Client: The target is thioredoxin from Mycobacterium tuberculosis: TDSEKSATIKVTDASFATDVLSSNKPVLVDFWATWCGPCKMVAPVLEEIATERATDLTVAKLDVDTNPETARNFQVVSIPTLILFKDGQPVKRIVGAKGKAALLRELSDVVPNLN

The starting nanobody, numbered sequentially rather than by an antibody scheme, is: QLQLVESGGGLVQAGGSLRLSCTASGRSSGMGWFRQGPGKEREFVARIRWSDGSTYYADSVKGRFTISRDNAKNTLYLQMNSLKSEDTAVYYCAASDYEYTRHAKLFLSWGKGTRVTVSS

Structure prediction before any mutation:
Amino acid sequence: TDSEKSATIKVTDASFATDVLSSNKPVLVDFWATWCGPCKMVAPVLEEIATERATDLTVAKLDVDTNPETARNFQVVSIPTLILFKDGQPVKRIVGAKGKAALLRELSDVVPNLN
Amino acid sequence: QLQLVESGGGLVQAGGSLRLSCTASGRSSGMGWFRQGPGKEREFVARIRWSDGSTYYADSVKGRFTISRDNAKNTLYLQMNSLKSEDTAVYYCAASDYEYTRHAKLFLSWGKGTRVTVSS
Repeated sequence: TDSEKSATIKVTDASFATDVLSSNKPVLVDFWATWCGPCKMVAPVLEEIATERATDLTVAKLDVDTNPETARNFQVVSIPTLILFKDGQPVKRIVGAKGKAALLRELSDVVPNLN
Repeated sequence: QLQLVESGGGLVQAGGSLRLSCTASGRSSGMGWFRQGPGKEREFVARIRWSDGSTYYADSVKGRFTISRDNAKNTLYLQMNSLKSEDTAVYYCAASDYEYTRHAKLFLSWGKGTRVTVSS
């Protein structure tokens, strides 16, 4: 259902296993930081995808400044970086800012019904 | 791992200035300075992203310290102005593959440190 709230979920080092690795749906995780200009350009695109594809995909955001353990565990050396998790495994990595159509195309081979 | 060698530490009066240097054996995506005062934990001071030179500073040094680099010499600098007694510490140069990081555990290469003592 629609709400005034963001369609994306916030995840942390503490919640990552539960919210991402144990999820029944694929989870696209946005590794970002508040000072990161390109991350801000990607954010509205991710909100659109999260809203439009809620039945197929969960979109999560992880702030690398406050969650260094997850950033290290998945070797996220630059931001923005998106990692798609499916069945607890990182299955697609997208580095840098991209538009909505490009993102959906990159994800479509792992998450059905995105094209 | 990079080899990192700090220099420029010493004794300085409060209000004074000092410039630290760190020569690196190669390039890294992120480089920074940490410090450890007597009886204190190591704390972040400043970092610079090598790709574009953008900087980030701890609140305690913002406006007084400037981190900079010389790409040709693989050298990192820390210009410390308006020094205070609480700036007394061993200063460490560090390098990371994580270009954005301020967290010590993500820095894999560390220098041996150079001591800065600020007298009142």

Consultant: Every structure and binding change here is a computational prediction, not an observation.

Client: Tell me whether Tyr98Phe/Leu108Asp leaves the nanobody binding better or worse than the starting design.

Consultant: Better, as predicted, so this variant becomes the incumbent. Phe98 lacks the hydroxyl that hydrogen-bonds to the backbone of target Arg72, but its ring still rests against Arg72, Gln75, Val76 and Val77, suggesting that the packing matters more than that bond. Binder position 108 has no stable target contact before or after. Neither change can be credited alone.

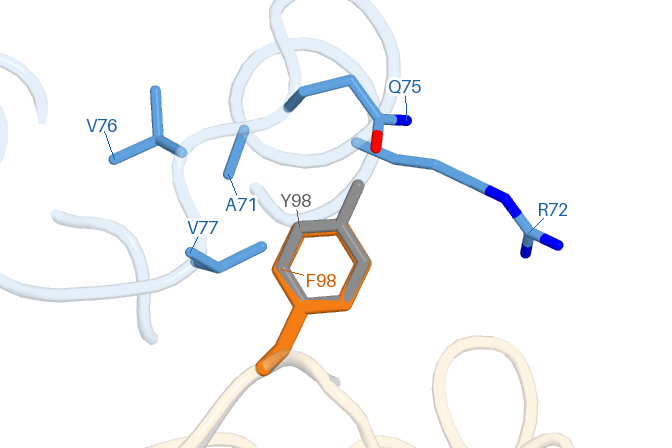
Tyr98Phe beside target Arg72, Gln75, Val76 and Val77, with the old side chain gray, the new one orange and target residues blue. These views use one predicted model apiece and draw its polar contacts as dashes; the text goes by what most predictions agree on, which may be fewer bonds.

Client: Good or bad for binding: Glu99Tyr?

Consultant: Good, by prediction, and it is carried forward. Glu99 touches target Ser78 and shares a backbone-to-backbone hydrogen bond with Val77. Tyr99 lies against both residues and bonds to the backbone of target Ile79 instead. A broad, neutral ring probably covers this uncharged stretch of loop better than a carboxylate can.

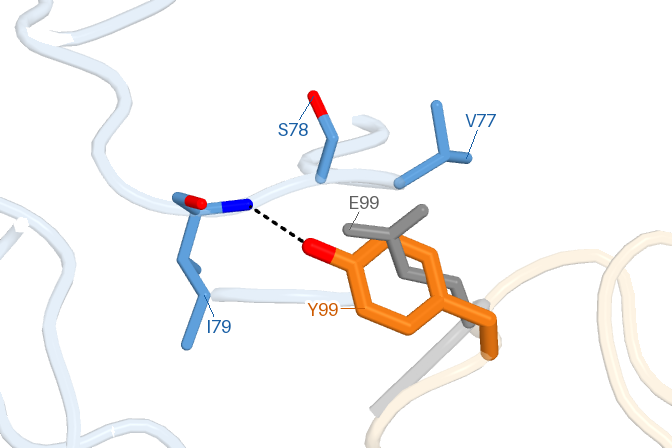
Glu99Tyr beside target Val77, Ser78 and Ile79.

Client: Does Tyr99His/Arg102His improve complementarity at the interface?

Consultant: No, predicted binding worsens greatly, and the incumbent stays. His99 reverts to the contacts glutamate makes there, giving up the bond to target Ile79. At binder position 102, arginine's packing and salt bridge with target Asp65 become just a hydrogen bond. Histidine is shorter than either residue and mostly neutral, so both changes may contribute.

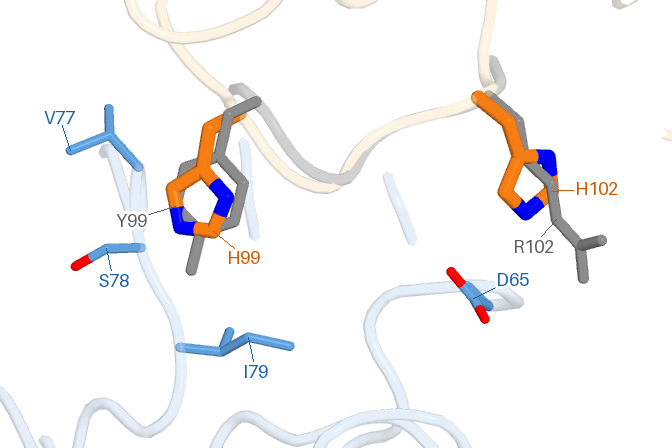
Tyr99His/Arg102His with target Asp65, Val77, Ser78 and Ile79.

Client: Explain what Tyr100Val/His103Ile does to binding.

Consultant: It is predicted to impair binding severely, so it is dropped. In the incumbent, Tyr100 nestles among target Trp35, Val64 and the loop from Val76 to Ile79, hydrogen-bonding to the Val76 backbone. Binder His103 touches target Asp65 and Pro68 and bonds to the Asp65 backbone. The variant cannot be placed reliably, so its contacts are unknown, but valine is plausibly too small to fill the tyrosine's space.

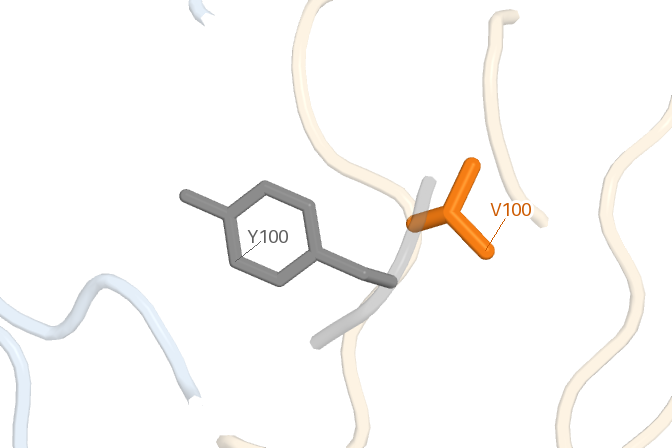
Tyr100Val, with the old binder laid onto the new pose and no target residue near enough to draw.

Client: What's the likely effect of His103Ser/Lys105Ser?

Consultant: Likely a slight gain in binding, making this the new incumbent. Ser103 keeps contact with target Pro68 but lets go of Asp65. Ser105 retains a backbone hydrogen bond to target Arg72, without lysine's Pro68 contact or salt bridge to Glu69. Meanwhile, binder Asp108 gains a salt bridge with target Arg72, which may offset those losses.

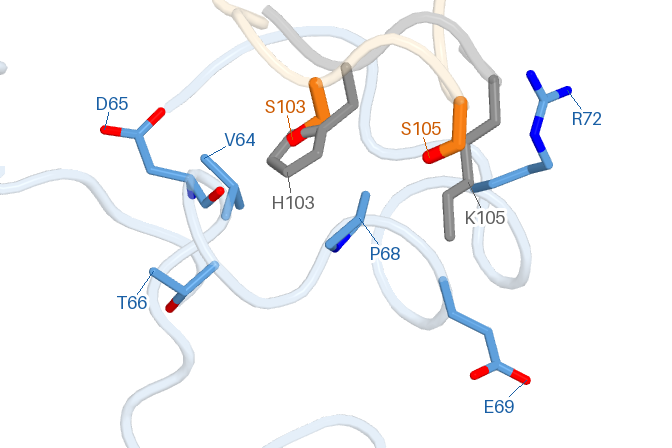
His103Ser/Lys105Ser near target Asp65, Pro68, Glu69 and Arg72.

Client: Where does the Arg47Met/Arg102Asn variant stand relative to the incumbent?

Consultant: Far behind in predicted binding, so neither change is kept. Binder Arg47 only grazes target Trp35, whereas Arg102 lies against target Asp65 and pairs with its charge. No dependable pose emerges for the variant. Short, neutral asparagine cannot form that salt bridge, making it the likelier culprit, though the methionine may also matter.

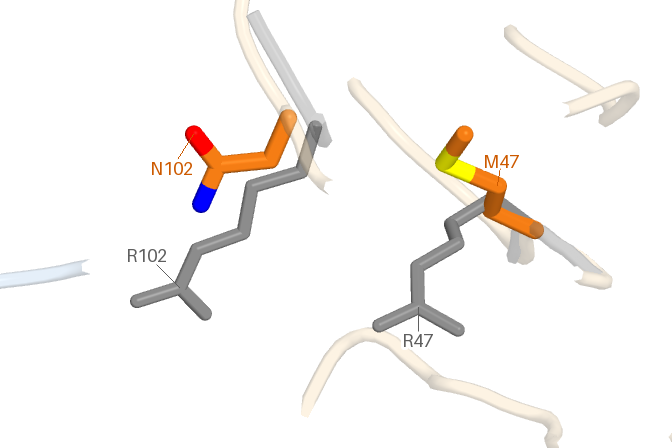
Arg47Met/Arg102Asn, with the old binder superimposed on the new pose and no target residue within drawing range.

Client: Tell me whether Phe98Thr/Tyr99Glu binds better or worse than the incumbent.

Consultant: Far worse, the model predicts, and the incumbent holds. The two binder rings together cover target Arg72 and Gln75 through Ser78. Their replacements have no trustworthy placement, but a small threonine and a charged glutamate presumably offer that surface much less packing. Glutamate already trails tyrosine at 99, so threonine's share is unclear.

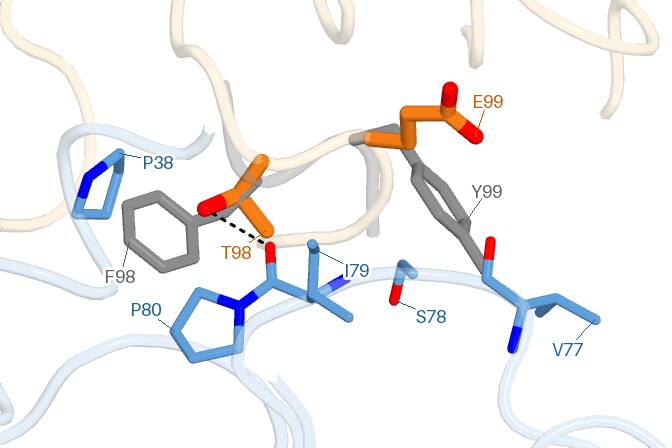
Phe98Thr/Tyr99Glu, with the old binder laid onto the new pose, near target Pro38 and Val77 through Pro80.

Client: Good or bad for binding: Tyr100Trp?

Consultant: Neither; computed binding is about equal, and tyrosine stays. Tryptophan keeps the contacts with target Trp35, Val64, Ser78 and Ile79, trades packing against Val76 and Val77 for Ala71, and still bonds to the Val76 backbone. Another aromatic hydrogen-bond donor apparently suits this site. Elsewhere, binder Ser105 gains a hydrogen bond to target Glu69, while binder Asp108 loses its bridge to Arg72.

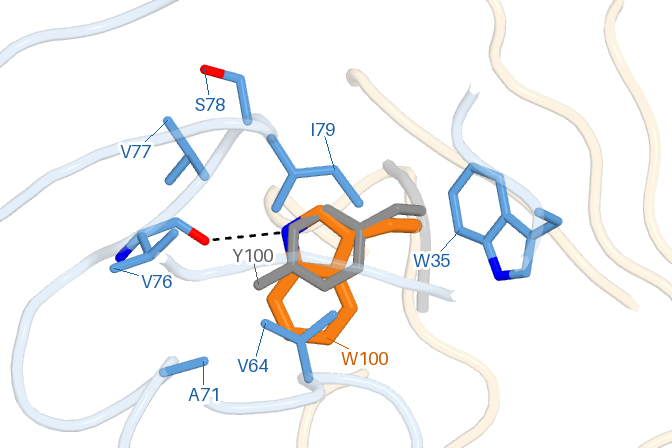
Tyr100Trp among target Trp35, Val64, Ala71 and Val76 through Ile79.

Client: Does Ser105Lys/Asp108Arg improve complementarity with the target?

Consultant: No, modelled binding worsens, so the variant is set aside. Lys105 regains the salt bridge to target Glu69, but the backbone bond to Arg72 goes. Arg108 finds no steady partner, whereas aspartate pairs with target Arg72; added positive charge near that arginine is plausibly unfavorable. Binder Tyr100 also loses its packing against target Val76 and Ser78.

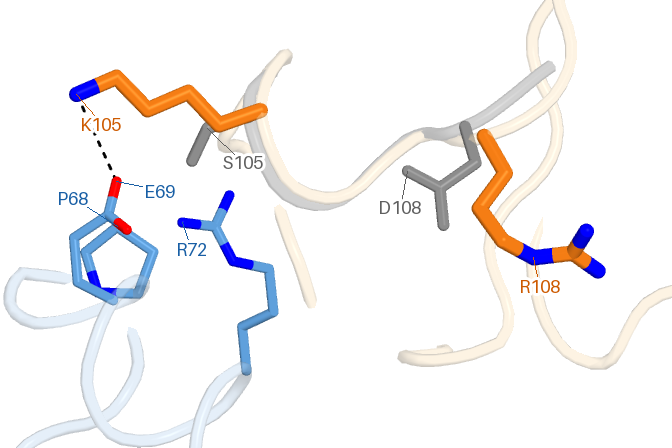
Ser105Lys/Asp108Arg with target Pro68, Glu69 and Arg72.

Client: Explain what Tyr99Leu/Asp108Phe does to binding.

Consultant: It sharply impairs predicted binding, leaving the incumbent in place. The changes remove the tyrosine that covers target Val77 and Ser78 and bonds to Ile79, along with the aspartate that pairs with target Arg72. The resulting pose is too uncertain to read, but purely hydrophobic side chains could supply neither a hydrogen bond nor a salt bridge.

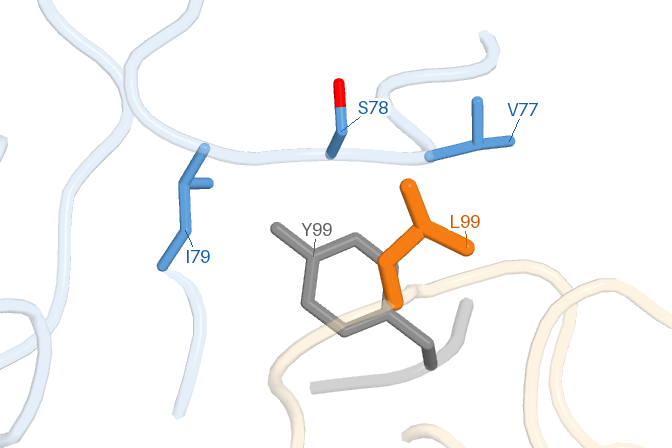
Tyr99Leu beside target Val77, Ser78 and Ile79.

Client: What's the likely effect of Tyr100Phe?

Consultant: Likely a loss in binding, so Tyr100 remains. Phenylalanine touches the same target residues but has no hydroxyl, and the hydrogen bond to the target's Val76 backbone disappears. Because this change comes alone, it suggests that the bond contributes beyond the ring's packing.

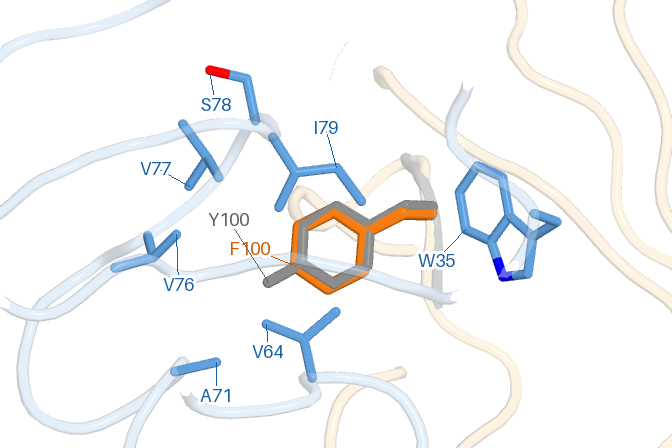
Tyr100Phe among target Trp35, Val64, Ala71 and Val76 through Ile79.

Client: Where does Tyr100Ser/Leu106Phe stand against the incumbent?

Consultant: Far behind, according to the prediction, and it is not adopted. Serine removes the ring that reaches target Trp35, Val64 and the Val76 loop, while phenylalanine adds bulk where binder Leu106 meets target Pro68 and Arg72. The model settles on no convincing arrangement. An emptied site at 100 could explain the loss, so Phe106 cannot be judged separately.

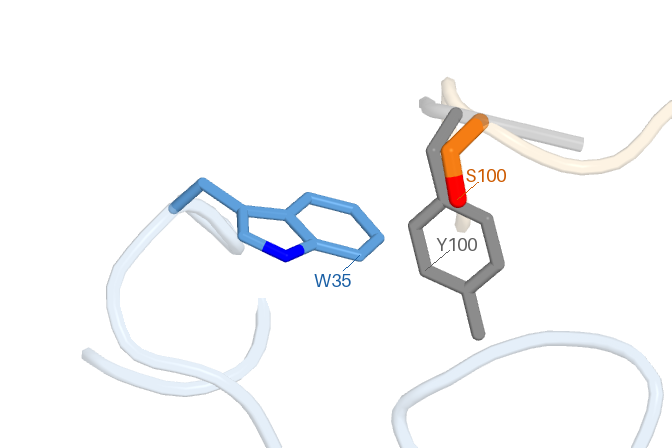
Tyr100Ser near target Trp35, with the old binder overlaid on the new pose.

Client: Tell me whether Tyr99Glu/Thr101Ala leaves binding better or worse.

Consultant: Much worse in the prediction, so the incumbent is retained. The contacts hardly explain so large a drop. Glu99 loses the ring's packing against target Val77 but bonds to its backbone, and still touches Ser78 and bonds to Ile79. Binder position 101 has no lasting target contact either way, and binder Arg47 now leans on target Trp35. The direction does match the earlier preference for tyrosine over glutamate.

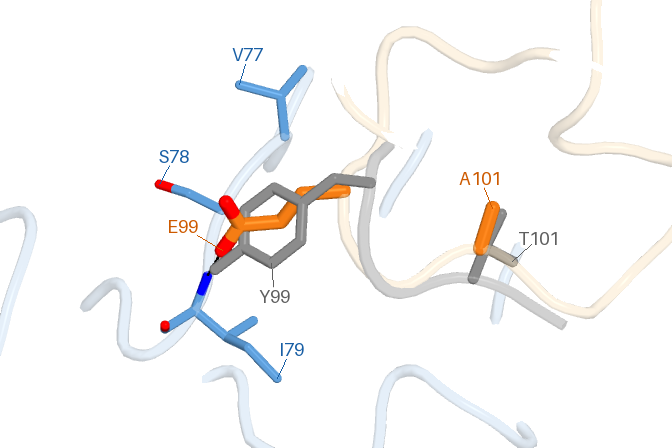
Tyr99Glu/Thr101Ala with target Val77, Ser78 and Ile79.

Client: Good or bad for binding: Tyr100Leu?

Consultant: Bad, with a large predicted loss, and tyrosine is kept. Tyr100 spans target Trp35, Val64 and Val76 through Ile79, while the leucine variant has no reliable pose. Leucine lacks both the flat ring and the donor, and it costs more than phenylalanine does, so hydrophobicity alone seems insufficient here.

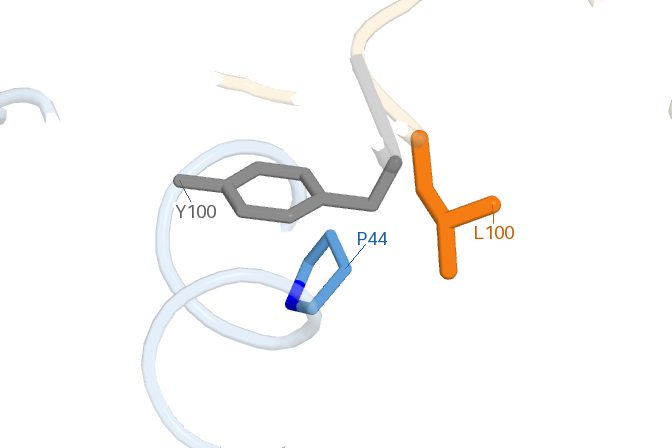
Tyr100Leu near target Pro44, with the old binder laid onto the new pose.

Client: Which design is best overall?

Consultant: The one carrying Tyr98Phe/Glu99Tyr/His103Ser/Lys105Ser/Leu108Asp, predicted to bind far better than the start, with a confidently modelled interface: QLQLVESGGGLVQAGGSLRLSCTASGRSSGMGWFRQGPGKEREFVARIRWSDGSTYYADSVKGRFTISRDNAKNTLYLQMNSLKSEDTAVYYCAASDFYYTRSASLFDSWGKGTRVTVSS

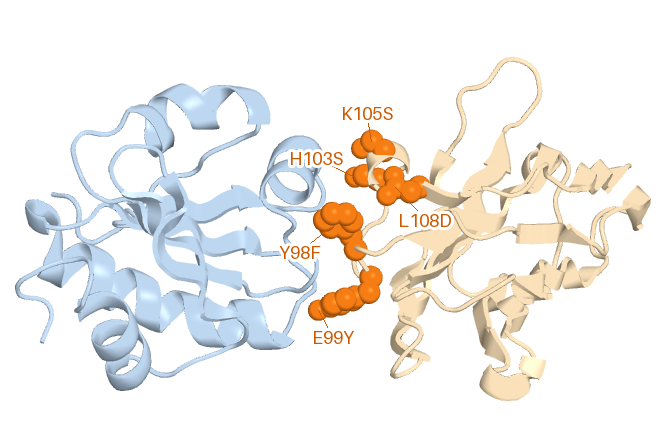
The whole final complex, with the target pale blue, the binder pale orange and side chains that differ from the start as orange spheres.

Client: What does this target want from a binder?

Consultant: The predictions favor an aromatic run at binder positions 98 to 100, covering the target loop from Gln75 to Ile79. Phenylalanine serves at 98, and tyrosine is the best residue tried at 99. Position 100 has the clearest requirement: a large ring that can donate a hydrogen bond to the target's Val76 backbone, either tyrosine or tryptophan.

Around that core, they favor binder Arg102 opposite target Asp65, binder Asp108 opposite target Arg72, and binder Leu106 against the helical Pro68 and Arg72, with serines sufficient at 103 and 105. These preferences, like that at 98, rest on paired changes and are less certain. The predictions argue against small or aliphatic residues at 100, glutamate at 99, and combinations that remove the charged partners at 102 or 108.